Mutating an antibody Fv against a DUF4440 domain-containing protein

The target is a DUF4440 domain-containing protein from Flavobacteriales: MQKPTMQVWTDAWKKADPEVFKNVYAENGLIFPPNKPVVVGKENILDFMKGGLGKVDVFFEADSLELSENLAFEYGVFKDVEAESGKVMGEGKYSVTWILENSVWKILCHSWEMPVKL

The starting Fv, with each chain numbered sequentially, is: VH: EVQLVQSGAEVKKPGSSVKVSCKASGGTVKRYGISWVRQAPGQGLEWMGGISFVTGDANYAQKFQGRVTITADESTSTAYMELSSLRSEDTAVYYCARVRQLEGLLLSWGQGTLVTVSS VL: NFMLTQPHSVSESPGKTVTISCTRSSGSIGTNYVYWYQQRPGSAPTTVIYRNDKLASGVPDRFSGSIDSSSNSASLTISGLKTEDEADYYCQSNDYPFKNIVFGGGTKLTVL

Predicted starting complex, target first:
Amino acid sequence: MQKPTMQVWTDAWKKADPEVFKNVYAENGLIFPPNKPVVVGKENILDFMKGGLGKVDVFFEADSLELSENLAFEYGVFKDVEAESGKVMGEGKYSVTWILENSVWKILCHSWEMPVKL
Amino acid sequence: EVQLVQSGAEVKKPGSSVKVSCKASGGTVKRYGISWVRQAPGQGLEWMGGISFVTGDANYAQKFQGRVTITADESTSTAYMELSSLRSEDTAVYYCARVRQLEGLLLSWGQGTLVTVSS
Amino acid sequence: NFMLTQPHSVSESPGKTVTISCTRSSGSIGTNYVYWYQQRPGSAPTTVIYRNDKLASGVPDRFSGSIDSSSNSASLTISGLKTEDEADYYCQSNDYPFKNIVFGGGTKLTVL
């Protein structure tokens, strides 16, 4: 069984093509942005995120990935990186539930947060 | 915490290959990757590459691209580094170390494996 | 791609202060975190400083790290030198665009 990979998200974000990016998410996908209401559906997710597409590179490192048939669960850490300088602009933790939709792994649920700065 | 135990010392002839193992135990091994770093006698530390236990994705230093293969067996919590086409310059102590790839910090280090390449 | 350059060796008397430099060849030293490792003969390296200036667990507070943008360098400073501080010291950073780890050449500290 082929594993899902957040590299797909990283590449789609970097490409900054709205159609490519929204299709990383399942049709009825969800995102849970920090301190904001849940956003439902891939079109609404695109609307929430499109203003930031490709402005920084985003890299993920999975701490765990568990697969069962048509679902997968993953969590880890991420960094926002300014492409030209390599400077870390932000960092945090994430979790993702993947679902097979038409034989392609899509993000069903995506939650993240950035720790309080001291 | 997490302990890394490496396979024993090896003596190899030029042109052959060596495969060093690095077994992780204790703690939360899945949350980290493994980096491979070597040190020739009297020389400094040289990064060779690394791998994620979670994804199996490996990355390599340009100098070793094509000669090094890094793999991991998640079920045994063991990473492997194989270096091919050995030369006398490859005589070194080979270390594995836990790494958060996005951090770059090398945490727990294995005890080292001496590989001697002699004709 | 960048290199990190350290002095080959430094020496100082017990009780004194020593500073080991780590100069970055291209791009800003502040772009990526700098880490410092101590290696005693026959042993694997151990972490002394992480994320530029934070002490690793169990490291005495006479060790400190800093960044200087004007000289494009990082520094490891050891005050109140003790004979047990005699070791090789390496700086290290990473290169996010290439996901590479870069070590400095190492500095042998001798405590006379």
């Amino acid at each position: 069984m082929q594993k899902p990979t957040m590299q797909v998200w990283t590449d789609a974000w970097k490409k900054a093509d709205p159609e490519v990016f929204k299709n990383v998410y399942a049709e009825n996908g969800l995102i849970f942005p920090p301190n904001k209401p849940v956003v439902v559906g891939k079109e609404n997710i695109l609307d929430f995120m499109k203003g930031g597409l490709g402005k920084v590179d985003v890299f993920f490192e999975a701490d765990s990935l568990e697969l069962s048939e048509n679902l997968a669960f993953e969590y880890g850490v991420f960094k926002d990186v300014e492409a030209e300088s390599g400077k870390v602009m932000g960092e945090g933790k994430y979790s993702v539930t993947w679902i097979l939709e038409n034989s392609v792994w899509k993000i069903l649920c995506h939650s993240w947060e950035m720790p309080v700065k001291l | 915490e997490v302990q890394l135990v490496q396979s024993g010392a090896e003596v190899k002839k030029p042109g052959s290959s060596v495969k060093v193992s690095c077994k992780a135990s204790g703690g939360t091994v899945k949350r980290y990757g493994i980096s491979w770093v070597r040190q020739a006698p009297g020389q400094g530390l040289e990064w060779m590459g690394g791998i994620s236990f979670v994804t199996g994705d490996a990355n390599y230093a340009q100098k070793f691209q094509g000669r090094v293969t890094i793999t991991a067996d998640e079920s045994t919590s063991t990473a492997y580094m194989e270096l091919s086409s050995l030369r006398s310059e490859d005589t070194a102590v080979y270390y594995c170390a836990r790494v958060r790839q996005l951090e770059g910090l090398l945490l727990s280090w294995g005890q080292g494996t001496l590989v001697t390449v002699s004709s | 791609n960048f290199m990190l350059t350290q002095p080959h060796s430094v020496s100082e008397s017990p009780g004194k202060t020593v500073t080991i430099s780590c100069t970055r060849s291209s791009g800003s030293i502040g772009t990526n975190y700098v880490y410092w490792y101590q290696q005693r003969p026959g042993s694997a390296p151990t972490t002394v400083i992480y994320r530029n200036d934070k002490l690793a667990s169990g490291v005495p507070d006479r060790f400190s790290g800093s960044i200087d943008s004007s000289s494009n360098s990082a520094s490891l400073t050891i005050s109140g030198l003790k004979t047990e501080d005699e070791a090789d010291y390496y700086c290290q950073s990473n290169d996010y665009p290439f996901k590479n780890i870069v070590f400095g050449g190492g500095t042998k500290l001798t405590v006379l």

All structures and changes in binding here are computed, not measured.

What happens to target engagement on mutating heavy-chain glutamate 103 to arginine, in CDR-H3? Prediction: probably far weaker engagement. Glu103 forms a salt bridge with target Lys79, although it also lies near the like-charged target Glu91. Arginine might suit Glu91, but it would set a positive charge against Lys79. That explanation is only an inference, since the variant cannot be placed reliably on the target. The starting design remains the current lead.

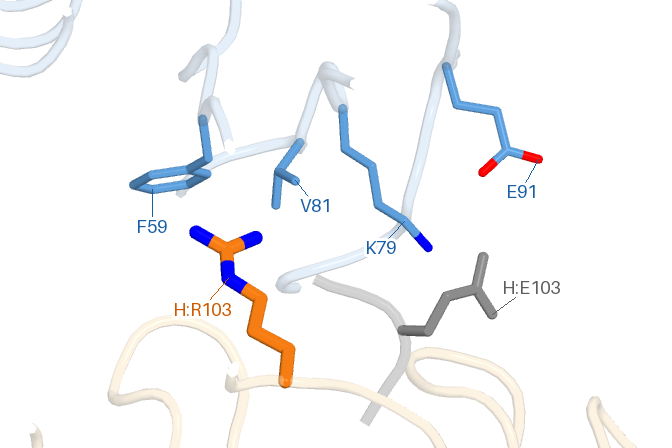
Heavy-chain glutamate 103 (gray) to arginine (orange), with the variant laid onto the earlier pose and target Phe59, Lys79, Val81 and Glu91 in blue. In every panel, a dashed line is a polar contact in that particular model; the discussion ignores those that don't recur across predictions.

Is mutating heavy-chain lysine 30 to arginine, in CDR-H1, harmful or helpful? Prediction: neither, apparently. Both side chains form a salt bridge with target Glu66, which suggests that positive charge matters more here than the group carrying it. The current lead keeps lysine.

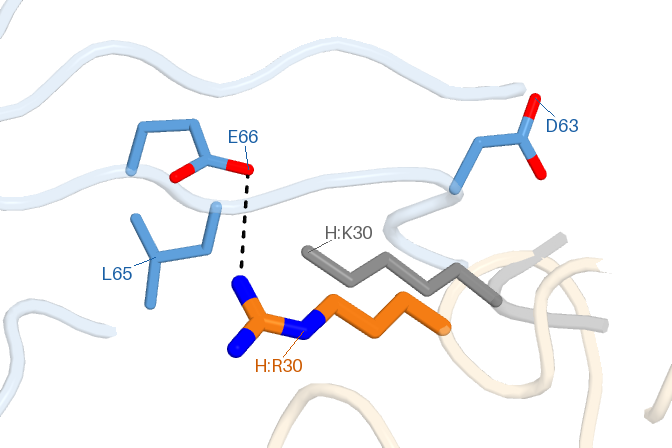
Heavy-chain lysine 30 to arginine, with target Asp63, Leu65 and Glu66.

Gain, loss or no change from light-chain proline 97 to arginine, in CDR-L3? Prediction: gain. Proline has no consistent contact, whereas the longer arginine lies against Ser85 and Gly86 in a target loop. Light-chain Thr31 shifts from target Gly86 to Lys87, and light-chain Asn32 gains a hydrogen bond to the Gly86 backbone. A better fit to this loop may outweigh the loss of a backbone hydrogen bond between heavy-chain Leu102 and target Lys79. This variant becomes the current lead.

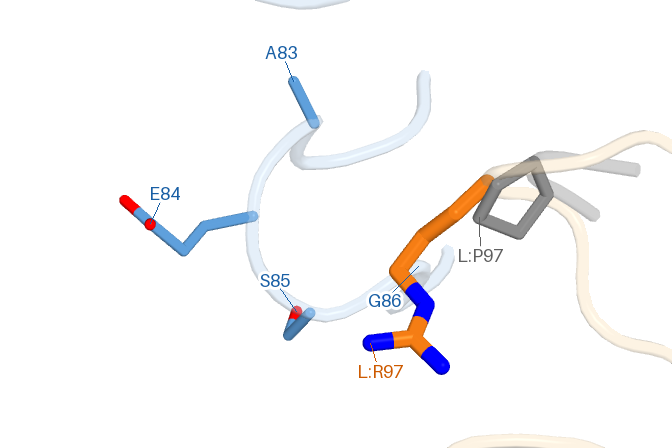
Light-chain proline 97 to arginine, with target Ala83, Glu84, Ser85 and Gly86.

How does engagement respond to mutating heavy-chain arginine 31 to lysine, in CDR-H1? Prediction: it probably strengthens. In the current lead, Arg31 only grazes target Asp63, while lysine settles against it. Heavy-chain Arg100 also gains a salt bridge with target Glu61, so the slimmer side chain may help the binder sit along this acidic strand. The mutation is carried forward.

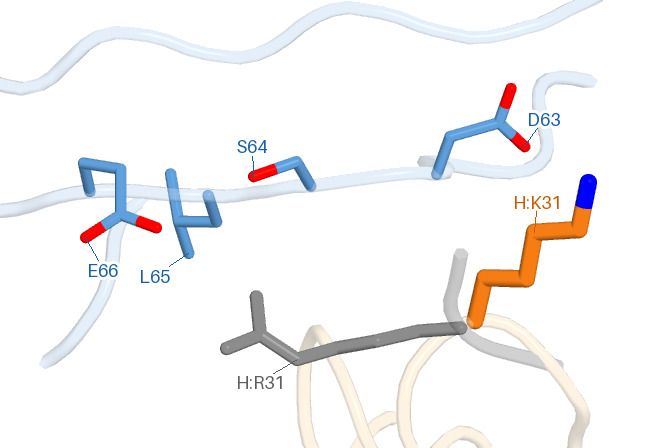
Heavy-chain arginine 31 to lysine, with target Asp63, Ser64, Leu65 and Glu66.

Does mutating light-chain lysine 99 to asparagine, in CDR-L3, help or harm? Prediction: neither, apparently. Lysine hydrogen-bonds to target Gln7 and rests on target Phe59, and the shorter asparagine keeps neither contact. Light-chain Arg97 picks up contact with target Glu84, which may compensate, or the lysine's contacts may simply be worth little. Lysine stays.

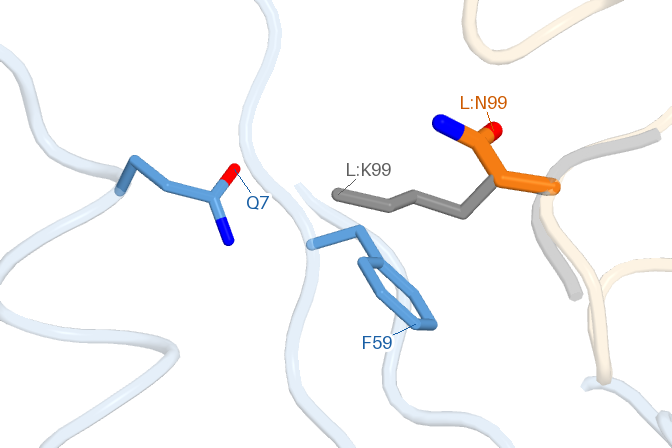
Light-chain lysine 99 to asparagine, with target Gln7 and Phe59.

Gain, loss or no change from light-chain tyrosine 96 to phenylalanine, in CDR-L3? Prediction: essentially no change. Either ring lies against target Lys79, Val81 and Val88, so the hydroxyl seems to add little on this largely nonpolar patch. The current lead is unchanged.

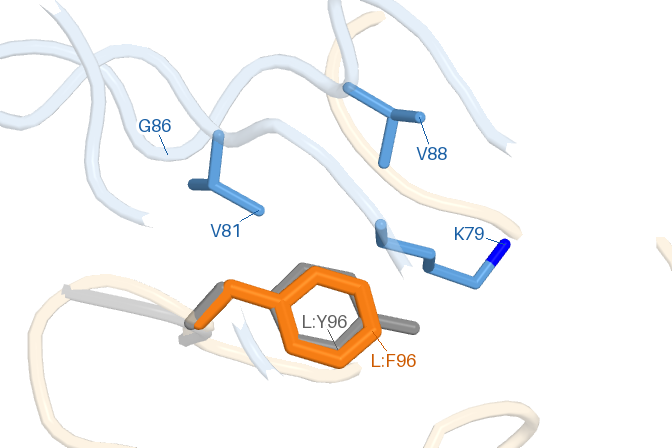
Light-chain tyrosine 96 to phenylalanine, with target Lys79, Val81, Gly86 and Val88.

What does mutating light-chain threonine 31 to proline, in CDR-L1, do to engagement? Prediction: probably much weaker engagement. Both residues touch target Lys87, and the differences lie elsewhere. Light-chain Arg97 gains contact with target Val81 and a hydrogen bond to the backbone of target Ala83, but light-chain Tyr96 leaves Val81. In the heavy chain, Asp57 loses its hydrogen bond to target Thr5, and Arg100 its salt bridge with target Glu61. Proline's constrained backbone may reshape the loop and shift the whole binder. Threonine is retained.

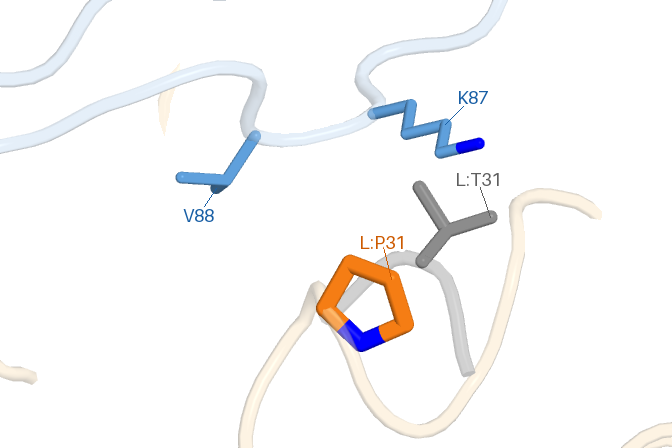
Light-chain threonine 31 to proline, with the old binder laid onto the new pose beside target Lys87 and Val88.

Is returning light-chain arginine 97 to proline harmful or helpful? Prediction: harmful, apparently. Proline touches target Gly86 but lacks arginine's contact with Ser85, and light-chain Tyr96 comes away from target Val81. This agrees with the earlier step at this CDR-L3 position, where reach or backbone freedom seems useful. Arginine stays.

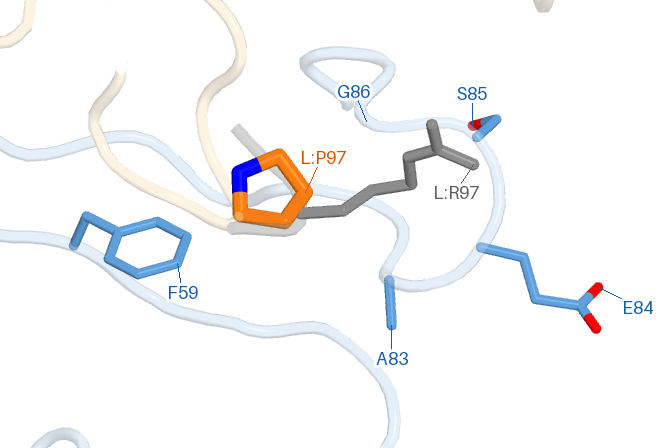
Light-chain arginine 97 to proline, with target Phe59 and Ala83 through Gly86.

Gain, loss or no change from heavy-chain leucine 102 to glycine, in CDR-H3? Prediction: a large loss. Leucine nestles among the target's strand residues Phe59, Phe60, Glu61, Val77, Phe78 and Lys79, and makes a backbone hydrogen bond to Glu61. The glycine variant has no dependable modelled position on the target. Removing the side chain probably takes away a hydrophobic anchor and loosens the loop as well. The current lead keeps leucine.

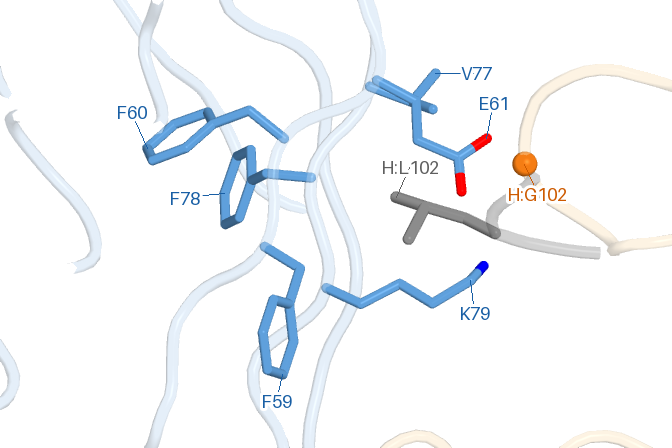
Heavy-chain leucine 102 to glycine, with target Phe59 through Glu61 and Val77 through Lys79.

What follows for engagement from mutating heavy-chain threonine 55 to asparagine, in CDR-H2? Prediction: probably stronger engagement. Threonine just brushes target Lys3 and Ala62, and asparagine extends that light touch to target Pro4, Thr5 and Leu65. It may follow the surface better, but such faint contacts do not clearly explain the result. Asn55 joins the current lead.

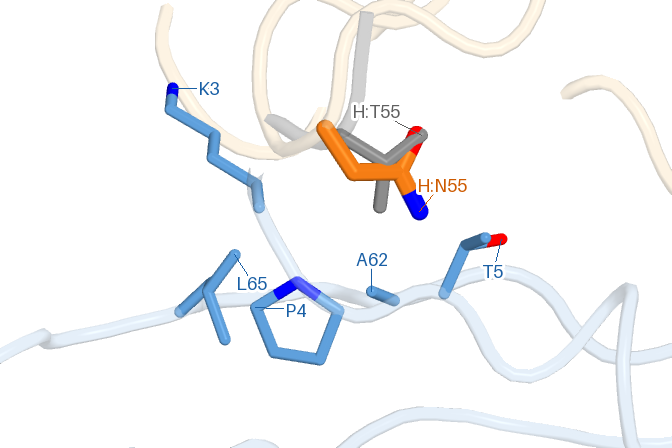
Heavy-chain threonine 55 to asparagine, with target Lys3, Pro4, Thr5, Ala62 and Leu65.

On this new background, is light-chain tyrosine 96 to phenylalanine harmful or helpful? Prediction: neither, apparently. Phenylalanine stays on target Val81 and Val88, though this time it leaves target Lys79. Heavy-chain Leu102 regains its backbone hydrogen bond to that lysine, and light-chain Arg51 no longer holds a like charge near it. These shifts seem to balance, and tyrosine remains.

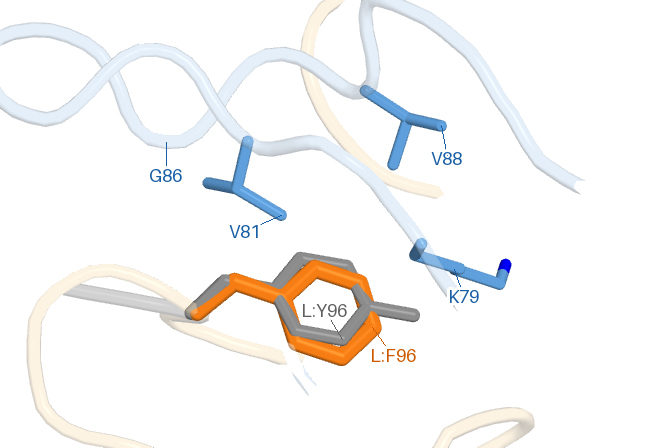
Light-chain tyrosine 96 to phenylalanine, beside target Lys79, Val81, Gly86 and Val88.

Gain, loss or no change from heavy-chain valine 54 to tryptophan, in CDR-H2? Prediction: a large loss. Valine fits against the target strand from Ala62 to Leu65 and makes a backbone hydrogen bond to target Lys3. Tryptophan keeps only the Ala62 contact. Heavy-chain Asp57 also loses target Thr5, and light-chain Lys99 loses target Gln7 and Phe59. Target Glu91 gains a hydrogen bond from light-chain Tyr33 and a salt bridge from light-chain Arg51, suggesting that the bulky ring tips the binder into a different, poorer fit. Valine stays.

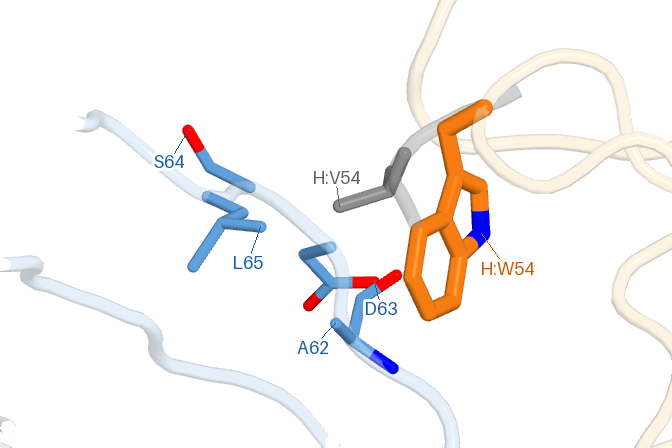
Heavy-chain valine 54 to tryptophan, with target Ala62, Asp63, Ser64 and Leu65.

How does engagement change on returning heavy-chain lysine 31 to arginine? Prediction: it probably weakens. Both residues lie against target Asp63, and arginine even adds a salt bridge to it, but heavy-chain Arg100 no longer rests against target Glu61. Both steps at this CDR-H1 position link lysine with better contact between Arg100 and Glu61, which may matter more than the local bridge. The current lead keeps lysine.

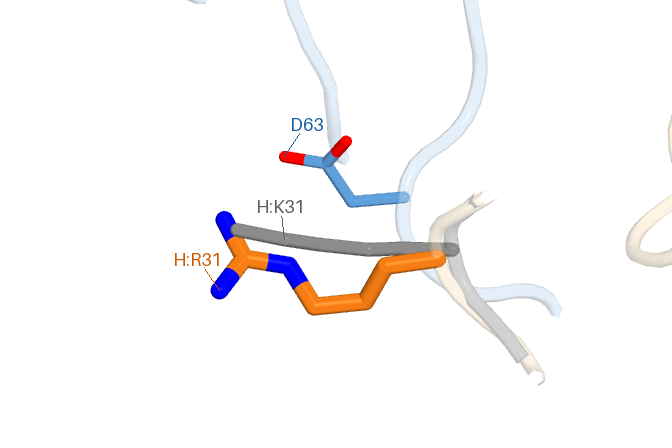
Heavy-chain lysine 31 to arginine, with target Asp63.

Is mutating heavy-chain glutamine 101 to valine, in CDR-H3, harmful or helpful? Prediction: very harmful, apparently. Valine preserves the backbone hydrogen bond to target Glu61 and adds packing there, while light-chain Arg97 gains a hydrogen bond to the backbone of target Glu84. However, heavy-chain Lys30 loses its salt bridge with target Glu66. A side chain branching close to the backbone may strain the loop, though the contacts hardly account for so large a drop. Glutamine is retained.

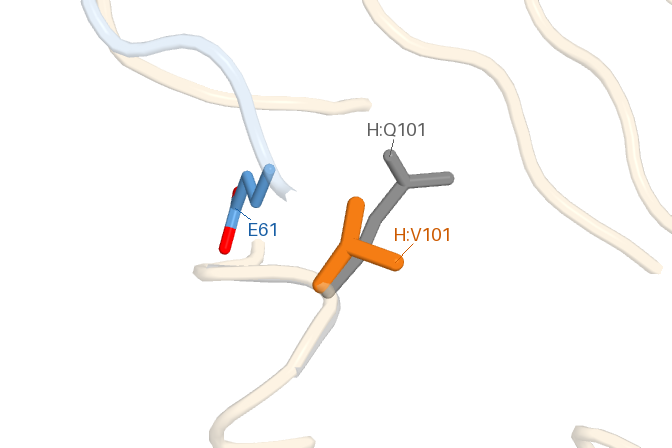
Heavy-chain glutamine 101 to valine, with target Glu61.

The best-ranked design of the series combines light-chain proline 97 to arginine, heavy-chain arginine 31 to lysine and heavy-chain threonine 55 to asparagine. Its interface is modelled with confidence, and it is predicted to bind far better than the start. Its sequence is: VH: EVQLVQSGAEVKKPGSSVKVSCKASGGTVKKYGISWVRQAPGQGLEWMGGISFVNGDANYAQKFQGRVTITADESTSTAYMELSSLRSEDTAVYYCARVRQLEGLLLSWGQGTLVTVSS VL: NFMLTQPHSVSESPGKTVTISCTRSSGSIGTNYVYWYQQRPGSAPTTVIYRNDKLASGVPDRFSGSIDSSSNSASLTISGLKTEDEADYYCQSNDYRFKNIVFGGGTKLTVL

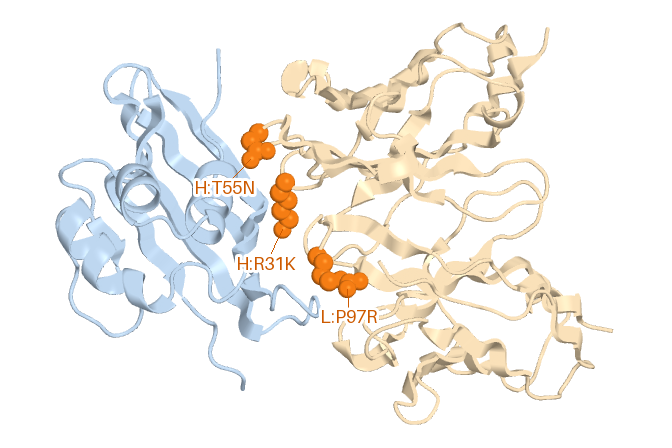
The whole final complex, with the target pale blue, the binder pale orange and the side chains that differ from the start as orange spheres.

The predictions favor a binder that fits closely across the target's strands. In the heavy chain, that means hydrophobic Leu102 near target Phe59 and Val77, compact Val54 along target Ala62 to Leu65, and glutamine over valine at 101. Positive side chains suit the acidic strand: heavy-chain Arg100 pairs with target Glu61 and Asp63, lysine or arginine at 30 pairs with target Glu66, and lysine is preferred at 31. Asparagine is favored over threonine at heavy-chain 55.

In the light chain, the predictions favor an aromatic ring at 96 against target Val81 and Val88, with Arg97, Thr31 and Asn32 along the target loop from Glu84 to Lys87. Light-chain 99 accepts lysine or asparagine. The choices to avoid, as modelled, are proline at light-chain 31 or 97, tryptophan's bulk at heavy-chain 54, glycine at heavy-chain 102, and arginine in place of heavy-chain Glu103.